The target is the copper chaperone PCu(A)C from Nocardiopsis.

Target sequence: MSVEARNARWGWEKVGATAYVYMELRNTGGRTLSLVSASSPDFTFANLVTTTDEEGERVKAGLDGITVREETVLRPGDRRVQLDAPTRPLAADEAVELVLSMSDGTRLAITAEGETAPS

Starting minibinder: SLEEEIKEVMKEVVEVMPEKKREPLKKSYEFAAGDLEAAIGLLEVLVEKVKDERVRKKAKRLLKKYKEIENQ

The two are predicted to dock like this:
């Protein structure tokens, strides 16, 4: 696997409805790869999103993929994973499971720690 | 009742969504049933995600009813 994810964390945007996931992605394989989708058993929907400036306003937009360079960061107010409609009660300090799907068909299983979880 | 209305909307949502979403949607609905804030959250997501215009409008209408009650 030439793509790694590190320091994955998640937090609510709207408690009980919408959450974001942040992480650091590295591509060490020398090939162009993209993150094309995500999923989680803990949420019904998962999408790739970013926030852009349009006419002085911050606007959220969906992404079809995120090119993963040697170091690519998913961060607040920028490119990130959006999770919607939890399938169970989730405390802010619980871990969330994710699967990231890459453009070459490989999949990464990730545990995202809650933003408020002790480390 | 709102519980009956959301049950009906969810049945229609399941019909128009991809088959792989049926079990997760059922879990999300079961979690949200009987909880005003959770139901609002679920309906807000459905208004955004459901592509079928007829079902999306039903979800939006029900969301409005839930929000009116929250504001009492």
């Amino acid at each position: 696997m030439s793509v790694e994810a590190r320091n994955a964390r998640w937090g609510w945007e709207k408690v009980g409805a919408t959450a974001y996931v942040y992480m650091e992605l590295r591509n060490t394989g020398g090939r162009t790869l993209s993150l094309v989708s995500a999923s989680s058993p803990d949420f019904t929907f998962a999408n790739l999103v970013t926030t852009t400036d349009e006419e002085g306003e911050r606007v959220k937009a969906g992404l079809d993929g995120i090119t993963v360079r040697e170091e690519t960061v998913l961060r607040p107010g920028d490119r990130r994973v959006q999770l919607d409609a939890p399938t169970r009660p989730l405390a802010a300090d619980e871990a969330v499971e994710l699967v990231l799907s890459m453009s070459d068909g490989t999949r990464l299983a990730i545990t995202a720690e809650g933003e408020t979880a002790p480390s | 009742s709102l519980e009956e209305e959301i049950k009906e909307v969810m049945k229609e949502v399941v019909e128009v969504m991809p088959e792989k979403k049926r079990e997760p949607l059922k879990k999300s609905y079961e979690f949200a049933a009987g909880d005003l804030e959770a139901a609002i959250g679920l309906l807000e997501v459905l208004v955004e995600k459901v592509k079928d215009e007829r079902v999306r409008k039903k979800a939006k209408r029900l969301l409005k009813k839930y929000k009116e009650i929250e504001n009492q």

All structures and changes in binding described here were predicted by computation, and none was measured.

## Round 1: E48K and K49Y

Changing E48K and K49Y together, in the binder's third helix, was predicted to be tolerated, and the starting sequence remained the working design. K49 had rested against target F45 and formed a salt bridge with target D84. Tyrosine lay against both and replaced the salt bridge with hydrogen bonds to target N47 and D84. Position 48, which had only grazed target Q82, now put a positive charge near target K60. Elsewhere, binder P24 and S28 lost their hydrogen bonds to target T44 while packing shifted, so gains and losses may have cancelled.

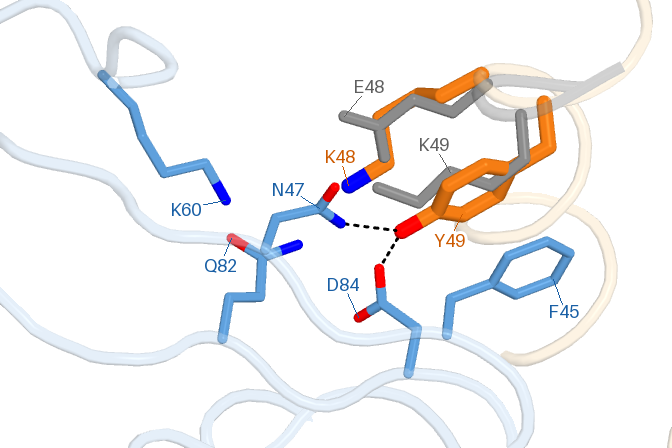
K49Y and E48K near target F45, N47, K60, Q82 and D84, with old side chains in gray, new ones in orange and target residues in blue. Only one of the repeated predictions is pictured each time, with dashes for its possible hydrogen bonds; the description keeps to bonds found in a majority of the models.

## Round 2: E44L and K49I

The pair E44L and K49I was predicted to be severely damaging and was dropped. Binder E44 and K49 had formed salt bridges with target K14 and D84, respectively, which neither hydrophobic replacement could make. No reliable complex emerged, and the blame could not be assigned to either change alone.

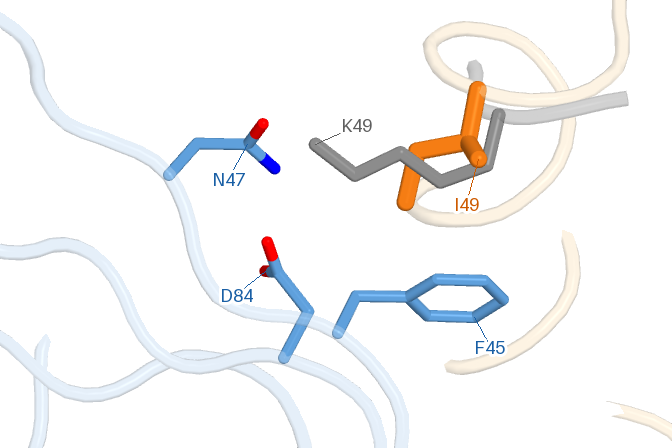
K49I beside target F45, N47 and D84.

## Round 3: K21L and K49R

Combining K21L in the second helix with K49R was predicted to be damaging, so the working design stood. Arginine kept the contact with target F45 and the salt bridge to target D84, adding a hydrogen bond to target N47. Leucine, however, gave up the hydrogen bond from binder K21 to the backbone of target T44, and only brushed T44 and F45. That loss was the likelier cause, though it was not tested separately.

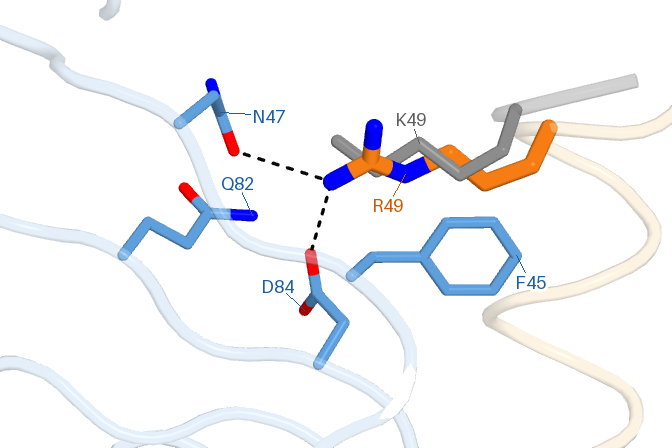
K49R among target F45, N47, Q82 and D84.

## Round 4: L25P, E44Q and E48L

Together, L25P, E44Q and E48L were predicted to be highly damaging and were discarded. The model found no convincing way to dock this variant. Binder L25 had nestled against target T44 and F45, and a proline there could both reduce that packing and distort the second helix. E44Q also removed the charge that paired with target K14, while E48L replaced a residue with little contact.

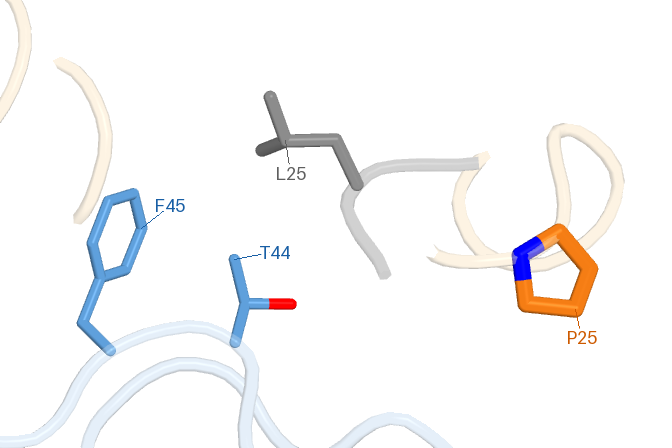
L25P near target T44 and F45, with the variant laid onto the earlier design's pose.

## Round 5: K27R and V45L

K27R with V45L was predicted to be very damaging, and neither was kept. Binder K27 had leaned on target T87, and binder V45 on target F45 and D84. Both changes preserved chemical character but enlarged the side chain. Leucine may have been too long for the space valine filled, but with no trustworthy pose this remained a guess.

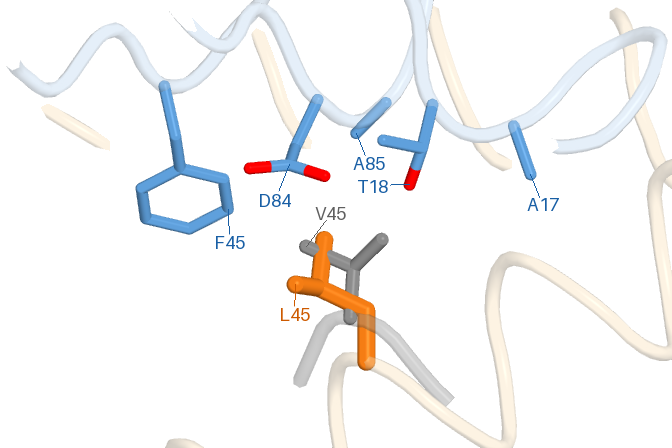
V45L surrounded by target A17, T18, F45, D84 and A85.

## Round 6: P24Q and L46Q

Introducing P24Q and L46Q was predicted to be severely damaging, leaving the working design unchanged. Binder P24 had sat against target T44 and hydrogen-bonded to it through its backbone. Binder L46 had no lasting target contact, although a polar residue there could have weakened the binder's own core. The variant's placement was too uncertain to distinguish these explanations.

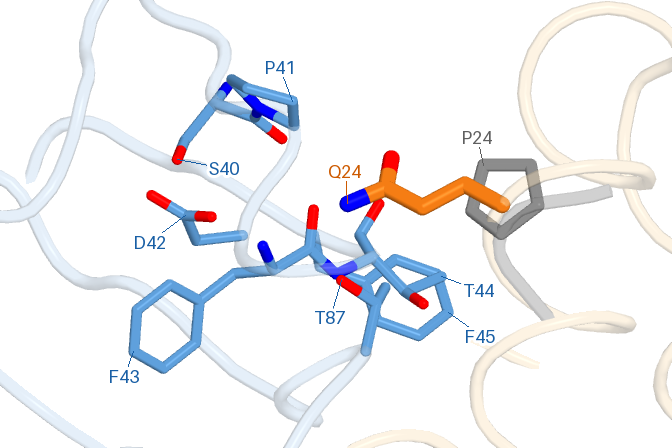
P24Q near target F43, T44, F45 and T87, with the variant laid onto the earlier design's pose.

## Round 7: L25F, E48A and K49H

The combination of L25F, E48A and K49H was predicted to be strongly damaging and was set aside. Although larger than leucine, binder F25 lost target F45 and scarcely reached target T44, suggesting a poor fit for the ring. H49 stayed against target F45 but held target D84 by a hydrogen bond instead of a salt bridge, and A48 had no persistent contact. New packing between binder S28 and target A85 evidently did not compensate.

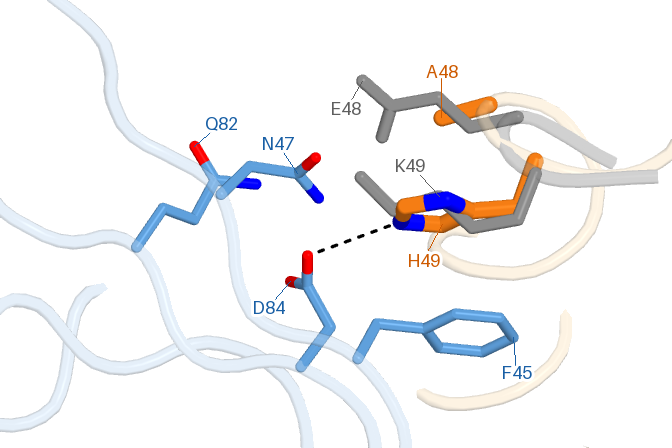
K49H and E48A near target F45, N47, Q82 and D84.

## Round 8: L42K and L46Y

L42K and L46Y, both in the third helix, were predicted to be highly damaging and were not retained. No dependable complex was modelled. Binder L42 had only skimmed target A85, and L46 had no regular partner on the target, so lost contacts explained little. A charge and a bulky ring may instead have disturbed packing between the binder's helices.

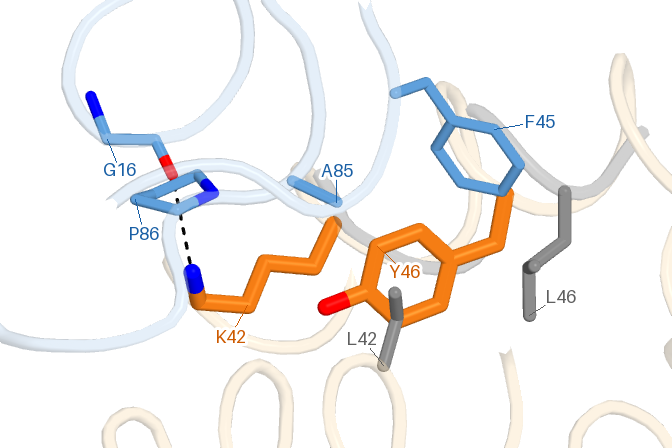
L42K and L46Y near target G16, F45, A85 and P86.

## Round 9: F31Y

On its own, F31Y was predicted to be tolerated, with no clear gain to justify keeping it. Like phenylalanine, tyrosine lay along the target loop at P86, R88 and P89, and binder E44 picked up some packing against target K14. The shared aromatic ring probably did the work, since the added hydroxyl found no hydrogen bond to the target.

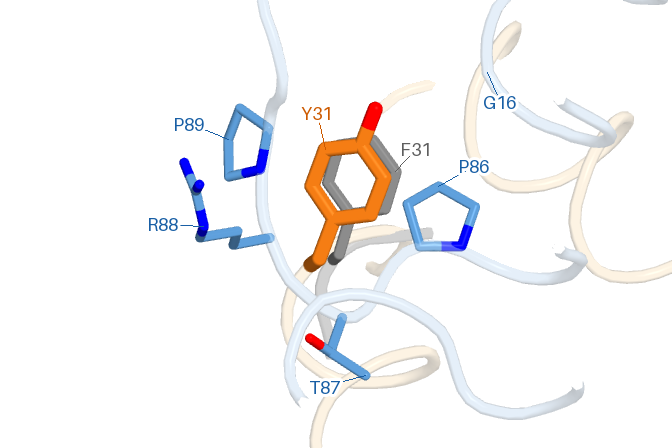
F31Y beside target P86, T87, R88 and P89.

## Round 10: K27S

Shortening a lysine in the second helix with K27S was also predicted to be tolerated, and the working design stayed as it was. Serine still touched target T87, suggesting that this contact needed neither a long side chain nor a positive charge.

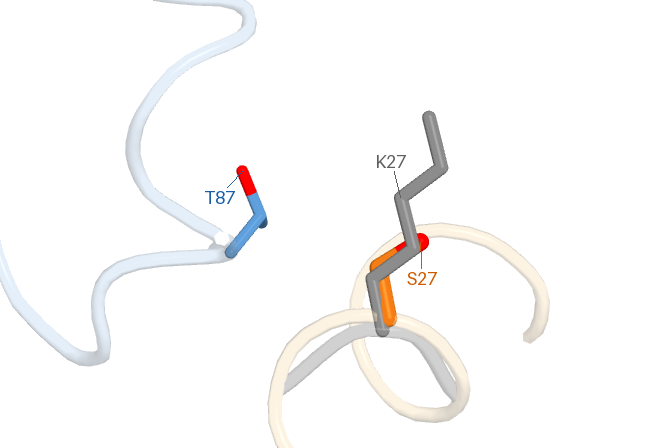
K27S next to target T87.

## Round 11: P24E

The single change P24E was predicted to be severely damaging and was rejected. Proline's packing and backbone hydrogen bond at target T44 gave way to a complex that could not be placed reliably. As with the glutamine in round 6, a longer, flexible, polar side chain may have been a poor substitute for a compact ring that also constrains the backbone.

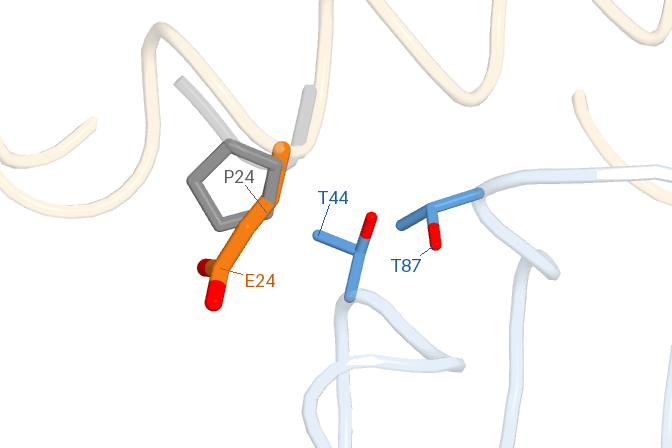
P24E near target T44 and T87.

## Round 12: S28L and K49M

Pairing S28L with K49M was predicted to be very damaging, and both were dropped. The small hydroxyl-bearing S28 of the binder had hydrogen-bonded to target T44 and to the backbone of target A85 and P86. Leucine added bulk and had no side-chain group for such bonds, while methionine removed the charge facing target D84. No credible pose was available to show which mattered more.

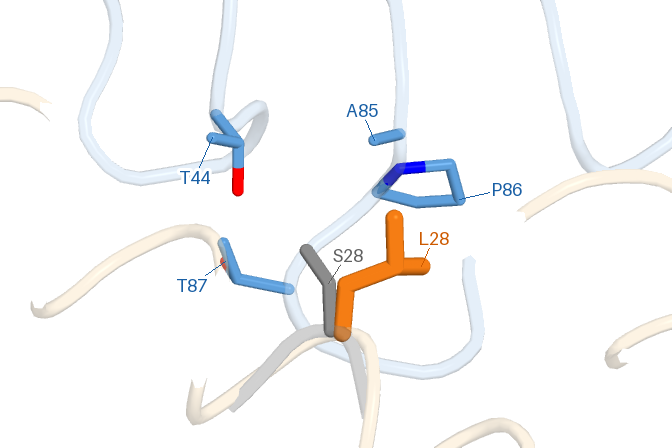
S28L near target T44, A85, P86 and T87, with the variant laid onto the earlier design's pose.

## Round 13: S28P and F31Y

S28P with F31Y was predicted to be highly damaging and was not carried forward. The binder again had no well-defined position on the target. Because F31Y alone had been tolerated, S28P was the probable cause: proline lacks serine's hydroxyl and could kink the second helix where it meets the target loop.

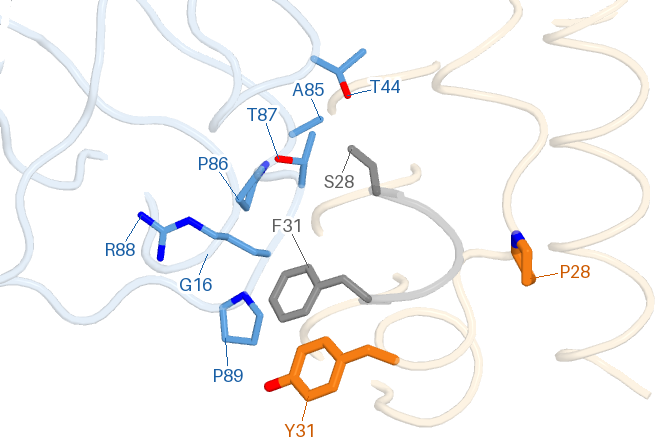
F31Y and S28P near target T44, A85, P86, R88 and P89, with the variant laid onto the earlier design's pose.

## Round 14: E15A and K21H

E15A together with K21H was predicted to be advantageous, and both entered the working design. Histidine preserved lysine's hydrogen bond to the backbone of target T44 and added packing against target F45. A ring that is both polar and aromatic plausibly suited this spot better than the leucine of round 3. Position 15, in the binder's first helix, made no sustained target contact before or after, though an indirect contribution could not be excluded.

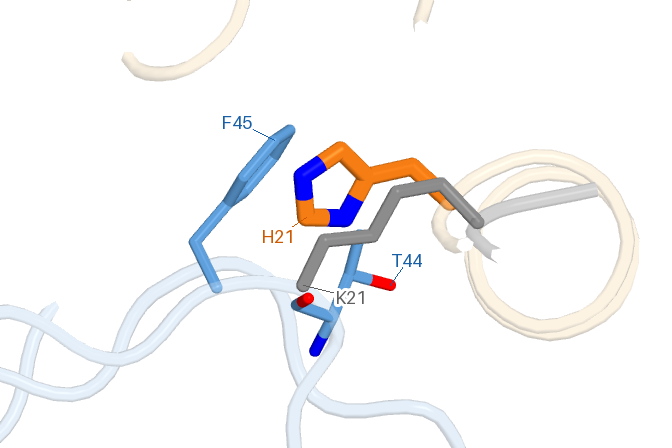
K21H beside target T44 and F45.

## Round 15: A38L, K49Y and K64R

Adding A38L, K49Y and K64R was predicted to be advantageous, and this variant became the working design. In the third helix, L38 reached target V15, whereas alanine had made no stable contact. Y49 kept the packing on target F45 and D84 and traded the salt bridge for hydrogen bonds to target N47 and D84. Position 64, in the fourth helix, remained without a steady target partner.

Binder H21 gained contact with target T44, and binder L42 with target A85. As in round 1, however, binder P24 and S28 lost their hydrogen bonds to T44, and here binder V45 also slipped off target F45. No single change could be credited with the net gain.

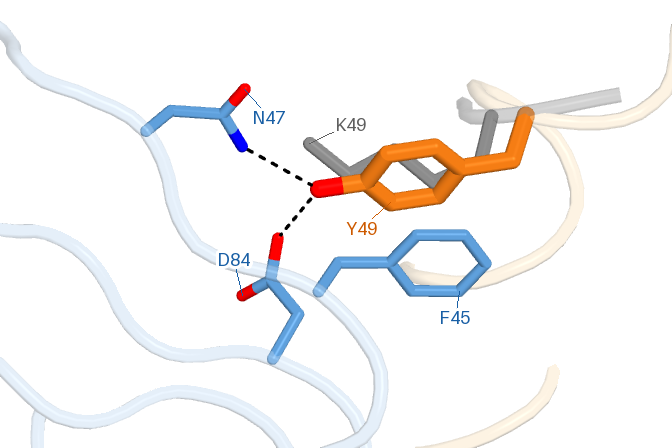
K49Y beside target F45, N47 and D84.

## Round 16: L25M

L25M alone was predicted to be damaging, so leucine stayed. Methionine kept the contact with target F45 but lost target T44, and binder M17 also came away from F45. Together with the phenylalanine result, this suggested that leucine's branched shape mattered beyond its hydrophobicity.

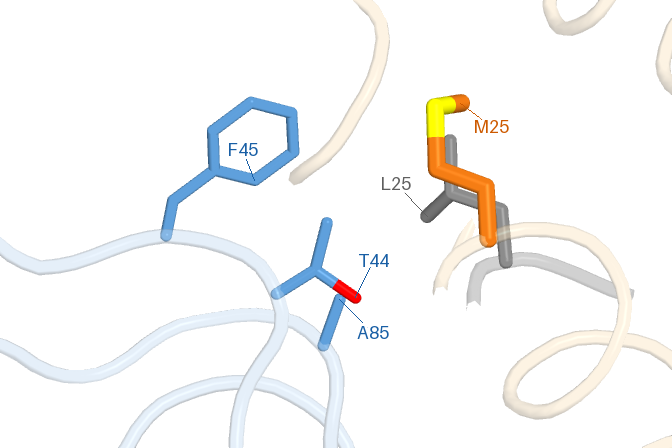
L25M near target T44, F45 and A85.

## Round 17: H21T, F31W and Y49G

The set H21T, F31W and Y49G was predicted to be severely damaging and was discarded. In the working design, binder H21 had contacted target T44 and F45, F31 had met target R88 and P89, and Y49 had engaged target F45, N47 and D84. The changes shrank the side chains flanking target F45 and enlarged the ring at the loop. Without a reliable complex, their effects could not be separated.

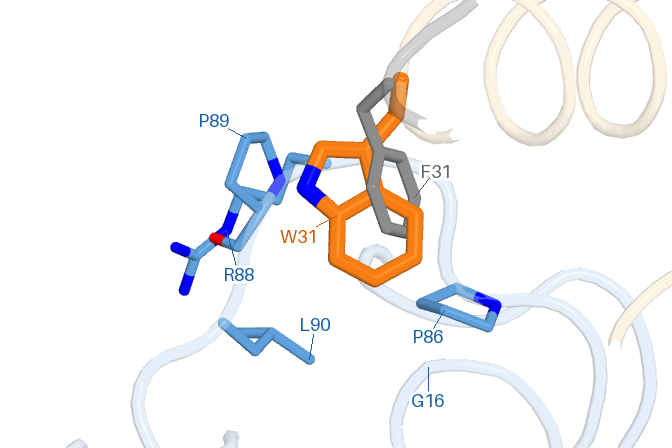
F31W near target G16, P86, R88, P89 and L90.

## Round 18: Y49V

The change Y49V was predicted to be advantageous and was kept. Valine retained the packing against target F45 but gave up tyrosine's contacts with target N47 and D84. Meanwhile, hydrogen bonds to target T44 returned from binder H21, P24 and S28. Some packing was lost, between binder H21, L38 and L42 and target T44, V15 and A85, respectively. The smaller side chain may have let the second helix settle back against T44, outweighing these losses.

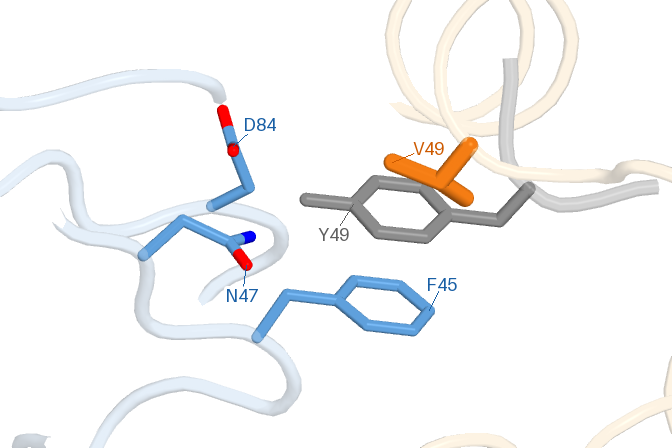
Y49V beside target F45, N47 and D84.

## What the target wants

The best design came from round 18 and carried E15A, K21H, A38L, K49V and K64R. Its predicted binding was far better than that of the starting design, and its interface was modelled with confidence.

Final minibinder: SLEEEIKEVMKEVVAVMPEKHREPLKKSYEFAAGDLELAIGLLEVLVEVVKDERVRKKAKRLLRKYKEIENQ

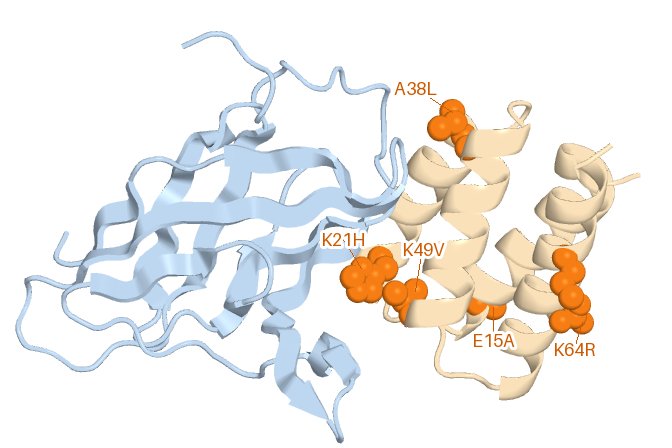
The whole final complex, with the target in pale blue, the binder in pale orange and side chains that differ from the start as orange spheres.

The predictions favor a binder that surrounds target F45 with well-fitted, mostly hydrophobic side chains: M17, H21, L25, V45 and V49. Position 25 did best as leucine. At position 49, compact valine beat tyrosine, and a salt bridge to target D84 was dispensable.

At target T44, they favor a hydrogen-bonding ring at binder position 21, proline at 24 and a small serine at 28, which also bonds to the backbone of target A85 and P86. The target loop at P86, R88 and P89 accepted either phenylalanine or tyrosine at binder position 31, and position 27 accepted lysine or serine. In the final model, binder L38 rested on target G16, while binder E44 and E48 formed salt bridges with target K14 and K60, although the value of these contacts was never isolated.

The predictions argue most directly against replacing binder P24 with glutamate or L25 with methionine. Evidence from combined changes also cautions against prolines at 25 or 28, extra bulk at 25, 28 or 45, removing the charge at 44, and disturbing L42 and L46. Above all, they suggest that a new contact should be weighed against what it costs the rest of the interface, especially the hydrogen bonds to target T44.